Client: A tryptophan near the end of the target chain stands out at this site, close to a helix rich in acidic side chains. The target is the core-binding domain of the tyrosine recombinase XerC from Mycobacterium bovis: MQAILDEFDEYLALQCGRSVHTRRAYLGDLRSLFAFLADRGSSLDALTLSVLRSWLAATAGAGAARTTLARRTSAVKAFTAWAV

The binder is a nanobody, numbered sequentially along its chain, and it starts as: QVQLVESGGGLVQAGDSLRLSCAASGRTRIDLSMGWFRQALGKEREFVAVIGLYSGKTYYTDSVKGRFTISRDNAKNTVYLQMNSLKPEDTAVYYCARRANGILPDDNFEEAFGYWGQGTQVTVSS

Folding the sequences together gives this model.
Amino acid sequence: MQAILDEFDEYLALQCGRSVHTRRAYLGDLRSLFAFLADRGSSLDALTLSVLRSWLAATAGAGAARTTLARRTSAVKAFTAWAV
Amino acid sequence: QVQLVESGGGLVQAGDSLRLSCAASGRTRIDLSMGWFRQALGKEREFVAVIGLYSGKTYYTDSVKGRFTISRDNAKNTVYLQMNSLKPEDTAVYYCARRANGILPDDNFEEAFGYWGQGTQVTVSS
Repeated sequence: MQAILDEFDEYLALQCGRSVHTRRAYLGDLRSLFAFLADRGSSLDALTLSVLRSWLAATAGAGAARTTLARRTSAVKAFTAWAV
Repeated sequence: QVQLVESGGGLVQAGDSLRLSCAASGRTRIDLSMGWFRQALGKEREFVAVIGLYSGKTYYTDSVKGRFTISRDNAKNTVYLQMNSLKPEDTAVYYCARRANGILPDDNFEEAFGYWGQGTQVTVSS
């Protein structure tokens, strides 16, 4: 889990040129997603569009701002593009 | 803890190739990103390359892109730096390092690495 986050951080910094501020936020978003998967008894291998939609819905249901939802969407898009 | 031992340095001529090795000693698994840094005489240590041991993805400083290739052999718990088309400017002590936990700073990438080898000298004569 931590190795994946460190490697994604490397991608964001060294290939995408993202700032430390943005990278810290995206890593936090992924930690939330990984915790969501763990609570459902799922592994990262089970990361599907359905799971992502459920996670974003749970984020919204907890009262998250629209900007938080947008950032989480961007973080996941970057993560999935990297993980291909 | 993790012990890293570099080898493969030496004196070569411009245009030559060398392969550096970085072995983790004992029974320690390399389970975080591994990197190579170098320090020329009178200069600060600089980032060269990193490999993600989970993903296998690699990143390089601009001055070595296309000439250097970082790779790993998980069975041997070893990381390599293949250095082709060597230039006198590549002369330095080369260090292997393992990523520490935490976010990369926007500058001074070496602060994100917590375990360092002793270094191996590479000298490229013109």

Consultant: The complexes here are predicted, and every effect on binding is judged by computation rather than measured. At the start, the binder's CDR2 loop meets target E7 and that tryptophan, W82. Its CDR3 reaches from target D6, D9 and E10 across to R23 and L27.

Client: Take binder mutations Y54->L/R99->Q/G102->L. Y54 lies against target I4 and hydrogen-bonds through its backbone to E7, R99 forms salt bridges with target D9 and E10, and G102 grazes target D6. What happens?

Consultant: The mutant ranks about the same, so the starting design stays. The nanobody docks differently, with its L54 at target D45 and its L102 against target L44, L47, F79 and T80. That hydrophobic contact may compensate for the lost salt bridges.

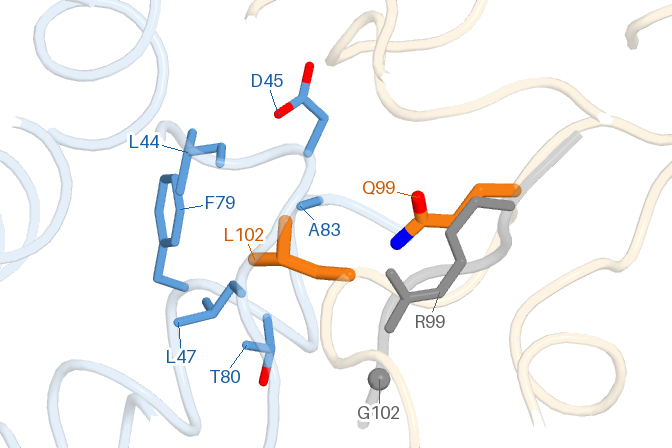
G102->L/R99->Q near target L44, D45 and F79, with the old binder overlaid, old side chains gray, new ones orange and target residues blue. The close-ups each come from a single predicted structure, whose polar contacts are dashed; the text follows the consensus of the predictions, so the two can differ.

Client: What about G52->F/Y54->S/R99->Q? Besides Y54 and R99, this changes a CDR2 glycine that only brushes target E7 and E10.

Consultant: Computed binding goes down. The pose changes here too, placing binder F52 and S54 against target D45. Both mutants with Q99 leave the original pose, which suggests that the arginine helps hold it, though neither isolates that mutation.

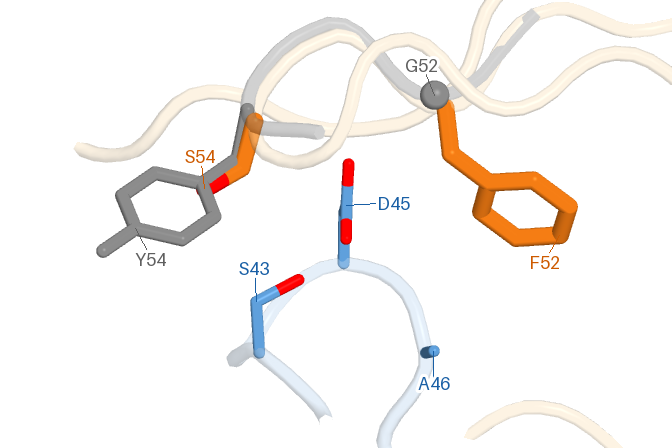
Y54->S/G52->F near target S43, D45 and A46, with the old binder overlaid.

Client: And R99->P/N101->R/G102->V, all in CDR3? R99 has its salt bridges, while N101 and G102 hardly reach target Q2 and D6.

Consultant: It ranks far worse, and no reliable pose emerges. Proline removes the positive charge at 99 and restricts the backbone, while valine allows fewer turns than glycine. Either could upset the loop.

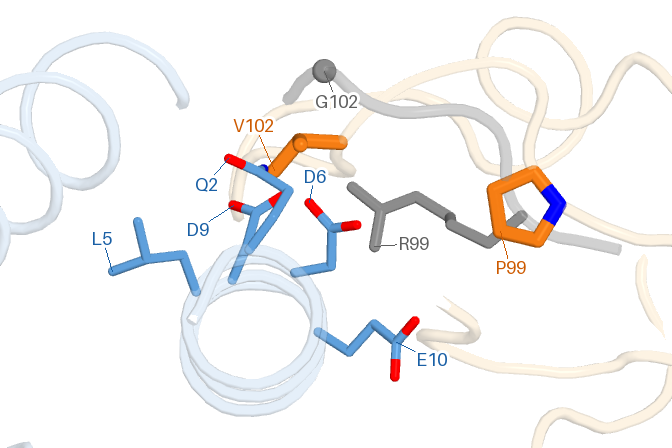
G102->V/R99->P overlaid on the earlier pose, near target D6, D9 and E10.

Client: How does N101->Q/P105->I fare? N101 is at the fringe, and P105 makes only slight contact with target R23.

Consultant: It is predicted to bind better and becomes the best design so far. Binder I105 lies against target E10, A13 and L14, and its backbone hydrogen-bonds to D9 and R23. Binder L104 also reaches target L27, while Q101 stays peripheral. Isoleucine supplies a branched hydrophobic side chain and the backbone NH that proline lacks, so it is the likelier contributor, but the two mutations arrive together.

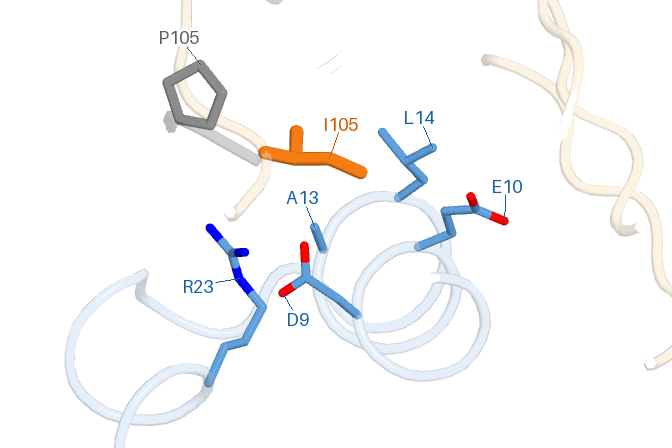
P105->I with target D9, E10, A13, L14 and R23.

Client: With those two carried forward, what does G52->L/L53->G do? G52 skims target E7 and E10, and the L53 backbone bonds to E7.

Consultant: Computed binding falls sharply. Binder G53 keeps the backbone bond and L52 presses on target E7 and E10, but binder K57 and Y59 each lose a contact with target W82. Extra bulk at 52 may be nudging CDR2 out of place.

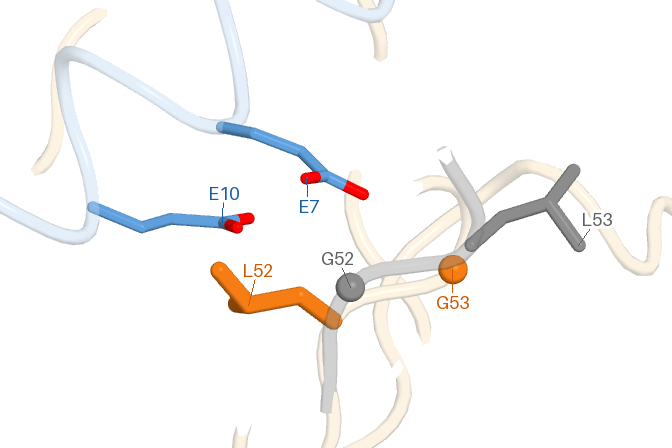
G52->L/L53->G with target E7 and E10.

Client: Consider V50->S/G52->D/S55->T. Besides G52, it changes V50, which rests on target L14, and S55, which bonds to target E7 and touches W82.

Consultant: This mutant ranks far worse, with no dependable pose. An aspartate at 52 would sit near target E7 and E10, where like charges repel, and serine at 50 offers L14 little hydrophobic surface. Both explanations are inferences.

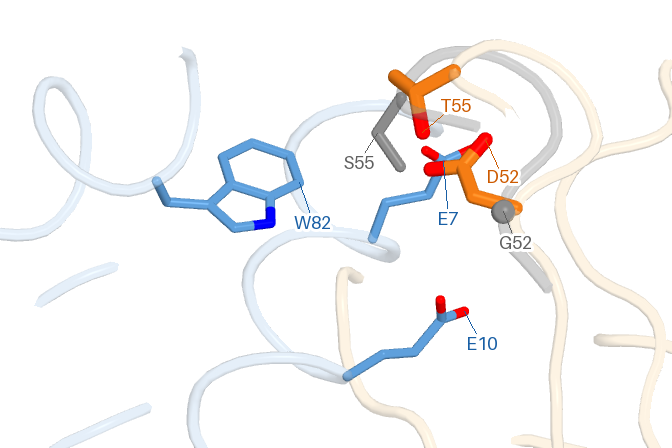
S55->T/G52->D overlaid on the earlier pose, near target E7, E10 and W82.

Client: What of G52->A/K57->S/Y59->W? G52 is near target E7, K57 and Y59 both hydrogen-bond to target W82, and Y59 also covers target E10, Y11 and Q15.

Consultant: It is predicted to bind much worse. Binder A52 touches target E7 and W59 bonds to target Q15, but S57 has no lasting contact and both bonds to W82 disappear. Serine is probably too short to replace a lysine that lies along the tryptophan and reaches its backbone.

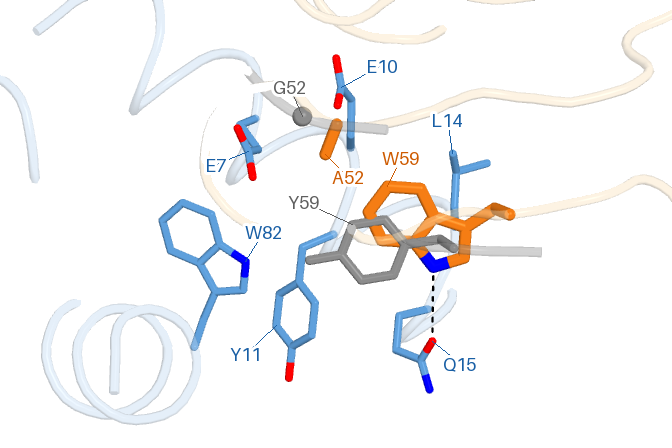
Y59->W/G52->A with target E7, Y11, L14, Q15 and W82.

Client: And G56->S/A100->S/G102->V? G56 grazes target E7, A100 grazes target D6, and the G102 backbone now bonds to D6.

Consultant: Computed binding drops steeply, and the pose is too uncertain to read. Both mutants with V102 end this way, so this turn may tolerate valine poorly. Each has other mutations, however, and leucine at 102 is accommodated in a different pose.

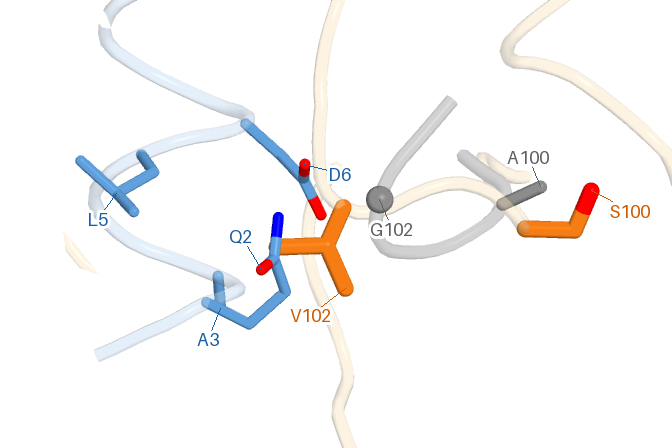
G102->V/A100->S overlaid on the earlier pose, near target Q2, A3 and D6.

Client: What happens with L53->Y/S55->T? Both old residues bond to target E7 through the backbone, and S55 adds a side-chain bond and contact with target W82.

Consultant: The ranking is essentially unchanged, so the best design so far stays. Binder Y53 and T55 reproduce those contacts. That makes sense, since position 53 uses its backbone and threonine keeps serine's hydroxyl.

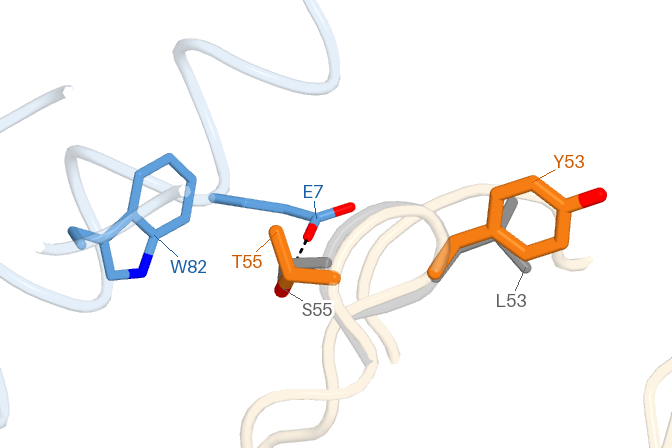
S55->T/L53->Y with target E7 and W82.

Client: Then L32->T/S55->F? L32 in CDR1 scarcely meets target A3, and S55 sits between target E7 and W82.

Consultant: Computed binding stays about level, and the pair is not kept. Binder T32 has no stable contact. F55 loses the hydroxyl bond but lies against target E7, W82 and A83, while the backbones of binder G56 and K57 bond to E7 and that of L53 lets go. The gains and losses seem to balance.

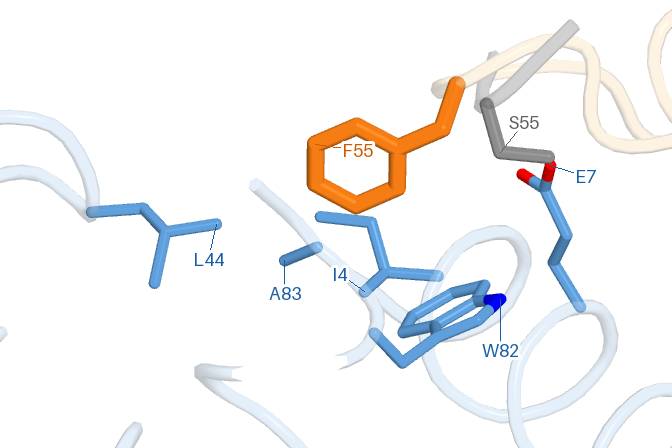
S55->F with target E7, W82 and A83.

Client: How about V50->T/L104->F? V50 contacts target L14, and L104 nestles among target D9, V20, R24 and L27.

Consultant: It ranks much worse. Binder F104 keeps those neighbours and adds target R23, while T50 hardly reaches L14. A polar group at 50 may suit the leucine poorly, or the ring at 104 may fit awkwardly. The contacts alone don't explain so large a drop.

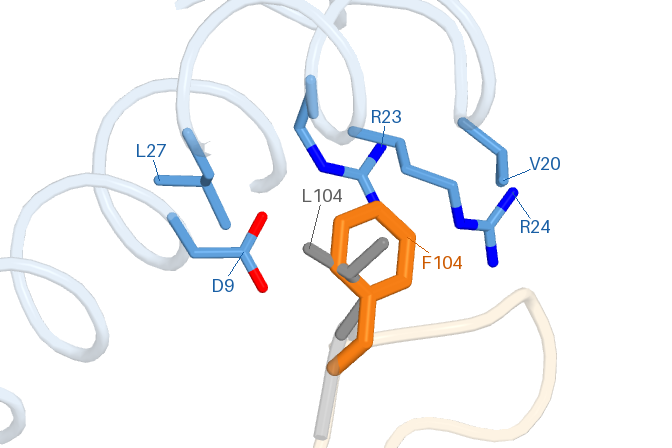
L104->F with target D9, V20, R23, R24 and L27.

Client: And S55->G/R99->F/I105->T? S55 bonds to target E7, R99 pairs with target D9 and E10, and I105 covers target E10, A13 and L14.

Consultant: The mutant is predicted to bind far worse and finds no convincing pose. It removes a hydroxyl, a positive charge and some hydrophobic surface at once. Phenylalanine cannot form the salt bridges, but the blame can't be assigned to one mutation.

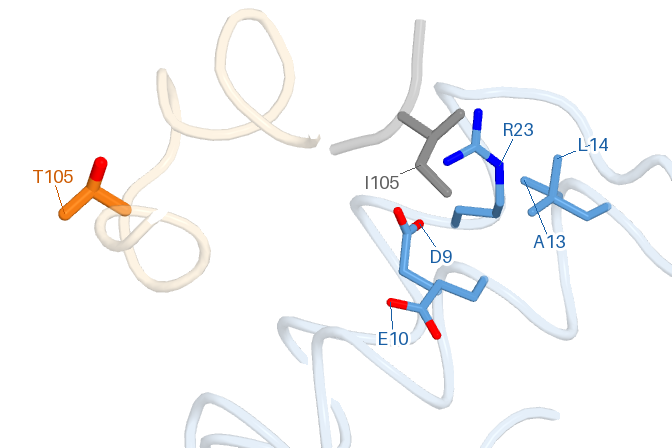
I105->T overlaid on the earlier pose, near target E10, A13, L14 and R23.

Client: What does L53->Y/Y54->Q/S55->T give? All three old residues bond to target E7 through the backbone, with Y54 also touching target I4 and S55 touching W82.

Consultant: Computed binding goes up, making this the best design so far. Binder Q54 keeps the backbone bond and lies against target A3, I4 and E7, and binder R99 regains a bond to the backbone of target D6. Since L53->Y/S55->T alone is neutral, Y54->Q makes the difference in this setting. A slimmer, flexible side chain may follow the helix more closely than a ring.

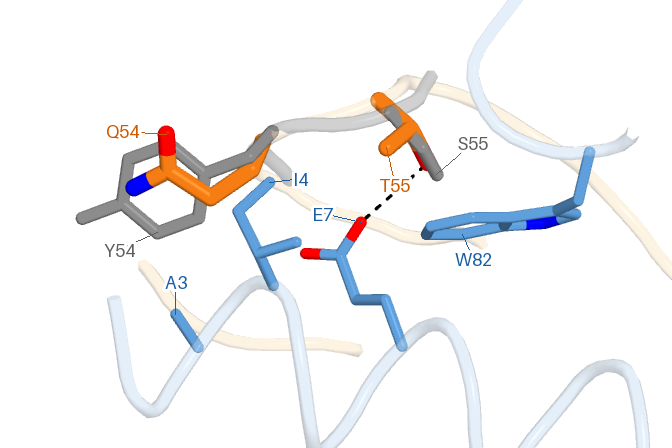
Y54->Q/S55->T with target A3, I4, E7 and W82.

Client: Keeping those three, what about G52->N/I105->S? G52 brushes target E7, while I105 rests on target E10 and A13 and bonds to D9 and R23.

Consultant: It ranks far worse. Binder N52 gains a hydrogen bond to target E10, but S105 retains only a glancing contact with target R23, and binder L104 leaves target L27. Serine has a backbone NH too, so isoleucine's bulk may be what seats the loop, though N52 could also contribute.

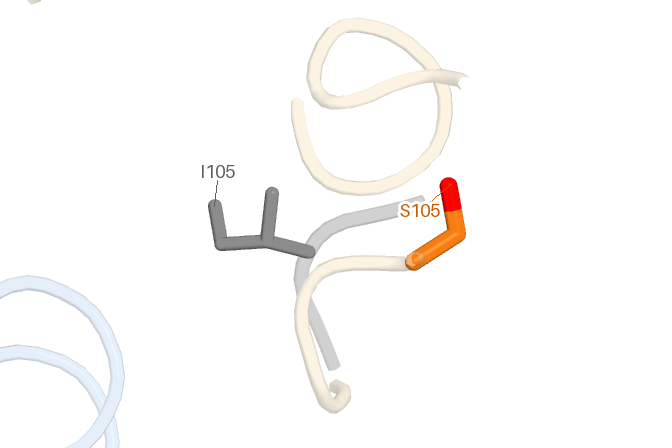
I105->S with the old binder overlaid and no target residue near enough to draw.

Client: And S33->G/K57->S/I105->P? S33 in CDR1 bonds to target E10, K57 holds target W82, and I105 bonds to target D9 and R23.

Consultant: Computed binding goes down a long way. The nanobody adopts another pose, and none of the three new residues keeps a steady contact. Removing an attachment from each CDR probably leaves too little to hold the original arrangement.

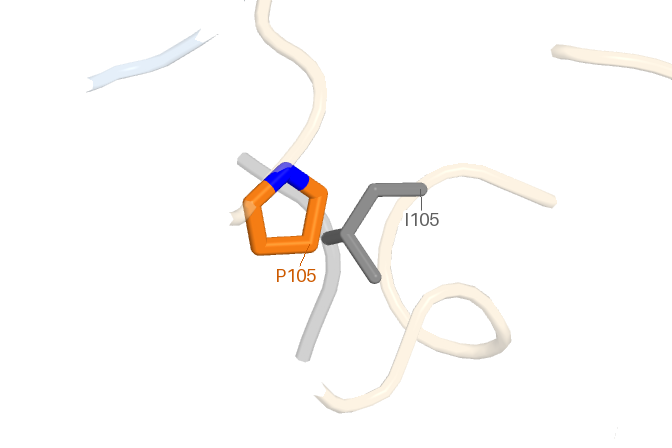
I105->P with the old binder overlaid and no target residue within drawing range.

Client: What about L104->K/I105->K? L104 lies against target D9, R24 and L27, and I105 against target E10 and A13.

Consultant: It is predicted to bind much worse. Both lysines make backbone bonds to target R24, but the old packing is gone and neither forms a salt bridge. Despite the acids nearby, this spot seems to favor hydrophobic side chains, and target R23 and R24 may repel added positive charge.

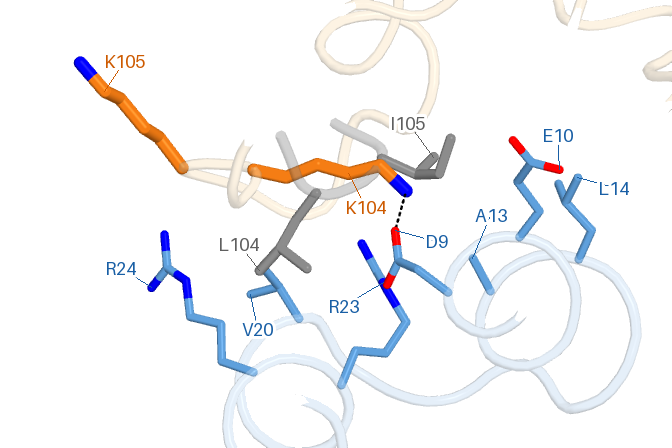
L104->K/I105->K with target D9, E10, A13, R23 and R24.

Client: Which design is best overall?

Consultant: The one carrying L53->Y/Y54->Q/S55->T/N101->Q/P105->I. It ranks far better than the start, and its predicted interface is moderately confident. Its sequence is: QVQLVESGGGLVQAGDSLRLSCAASGRTRIDLSMGWFRQALGKEREFVAVIGYQTGKTYYTDSVKGRFTISRDNAKNTVYLQMNSLKPEDTAVYYCARRAQGILIDDNFEEAFGYWGQGTQVTVSS

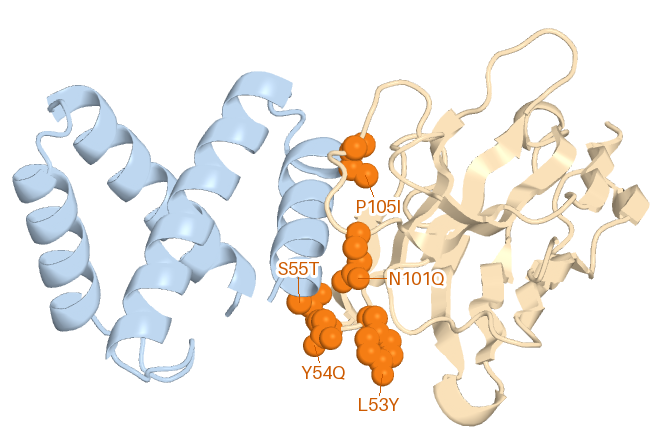
The whole final complex, with the target pale blue, the binder pale orange and side chains that differ from the start as orange spheres.

Client: So what does this target want from a binder?

Consultant: The predictions favor matching its acidic helix with hydrogen-bond donors and a well-placed positive charge. Binder R99 pairs with target D9 and E10, S33 bonds to E10, and the backbone of binder positions 53 to 55 holds target E7. Glutamine is preferred to tyrosine at 54, while 53 and 55 allow some variety. Binder K57 and Y59 provide the reach and hydrogen bonds for target W82.

They also favor hydrophobic side chains alongside: binder F47 and V50 on target L14, L104 on target L27, and I105 on target A13, with its backbone free to bond to D9 and R23.

The mutations to avoid, as computed, are any replacement tried for binder G52 or R99, valine at 102, serine at 57, and polar or charged residues at 50, 104 and 105. All of these come in combination with other mutations, so each caution is an inference.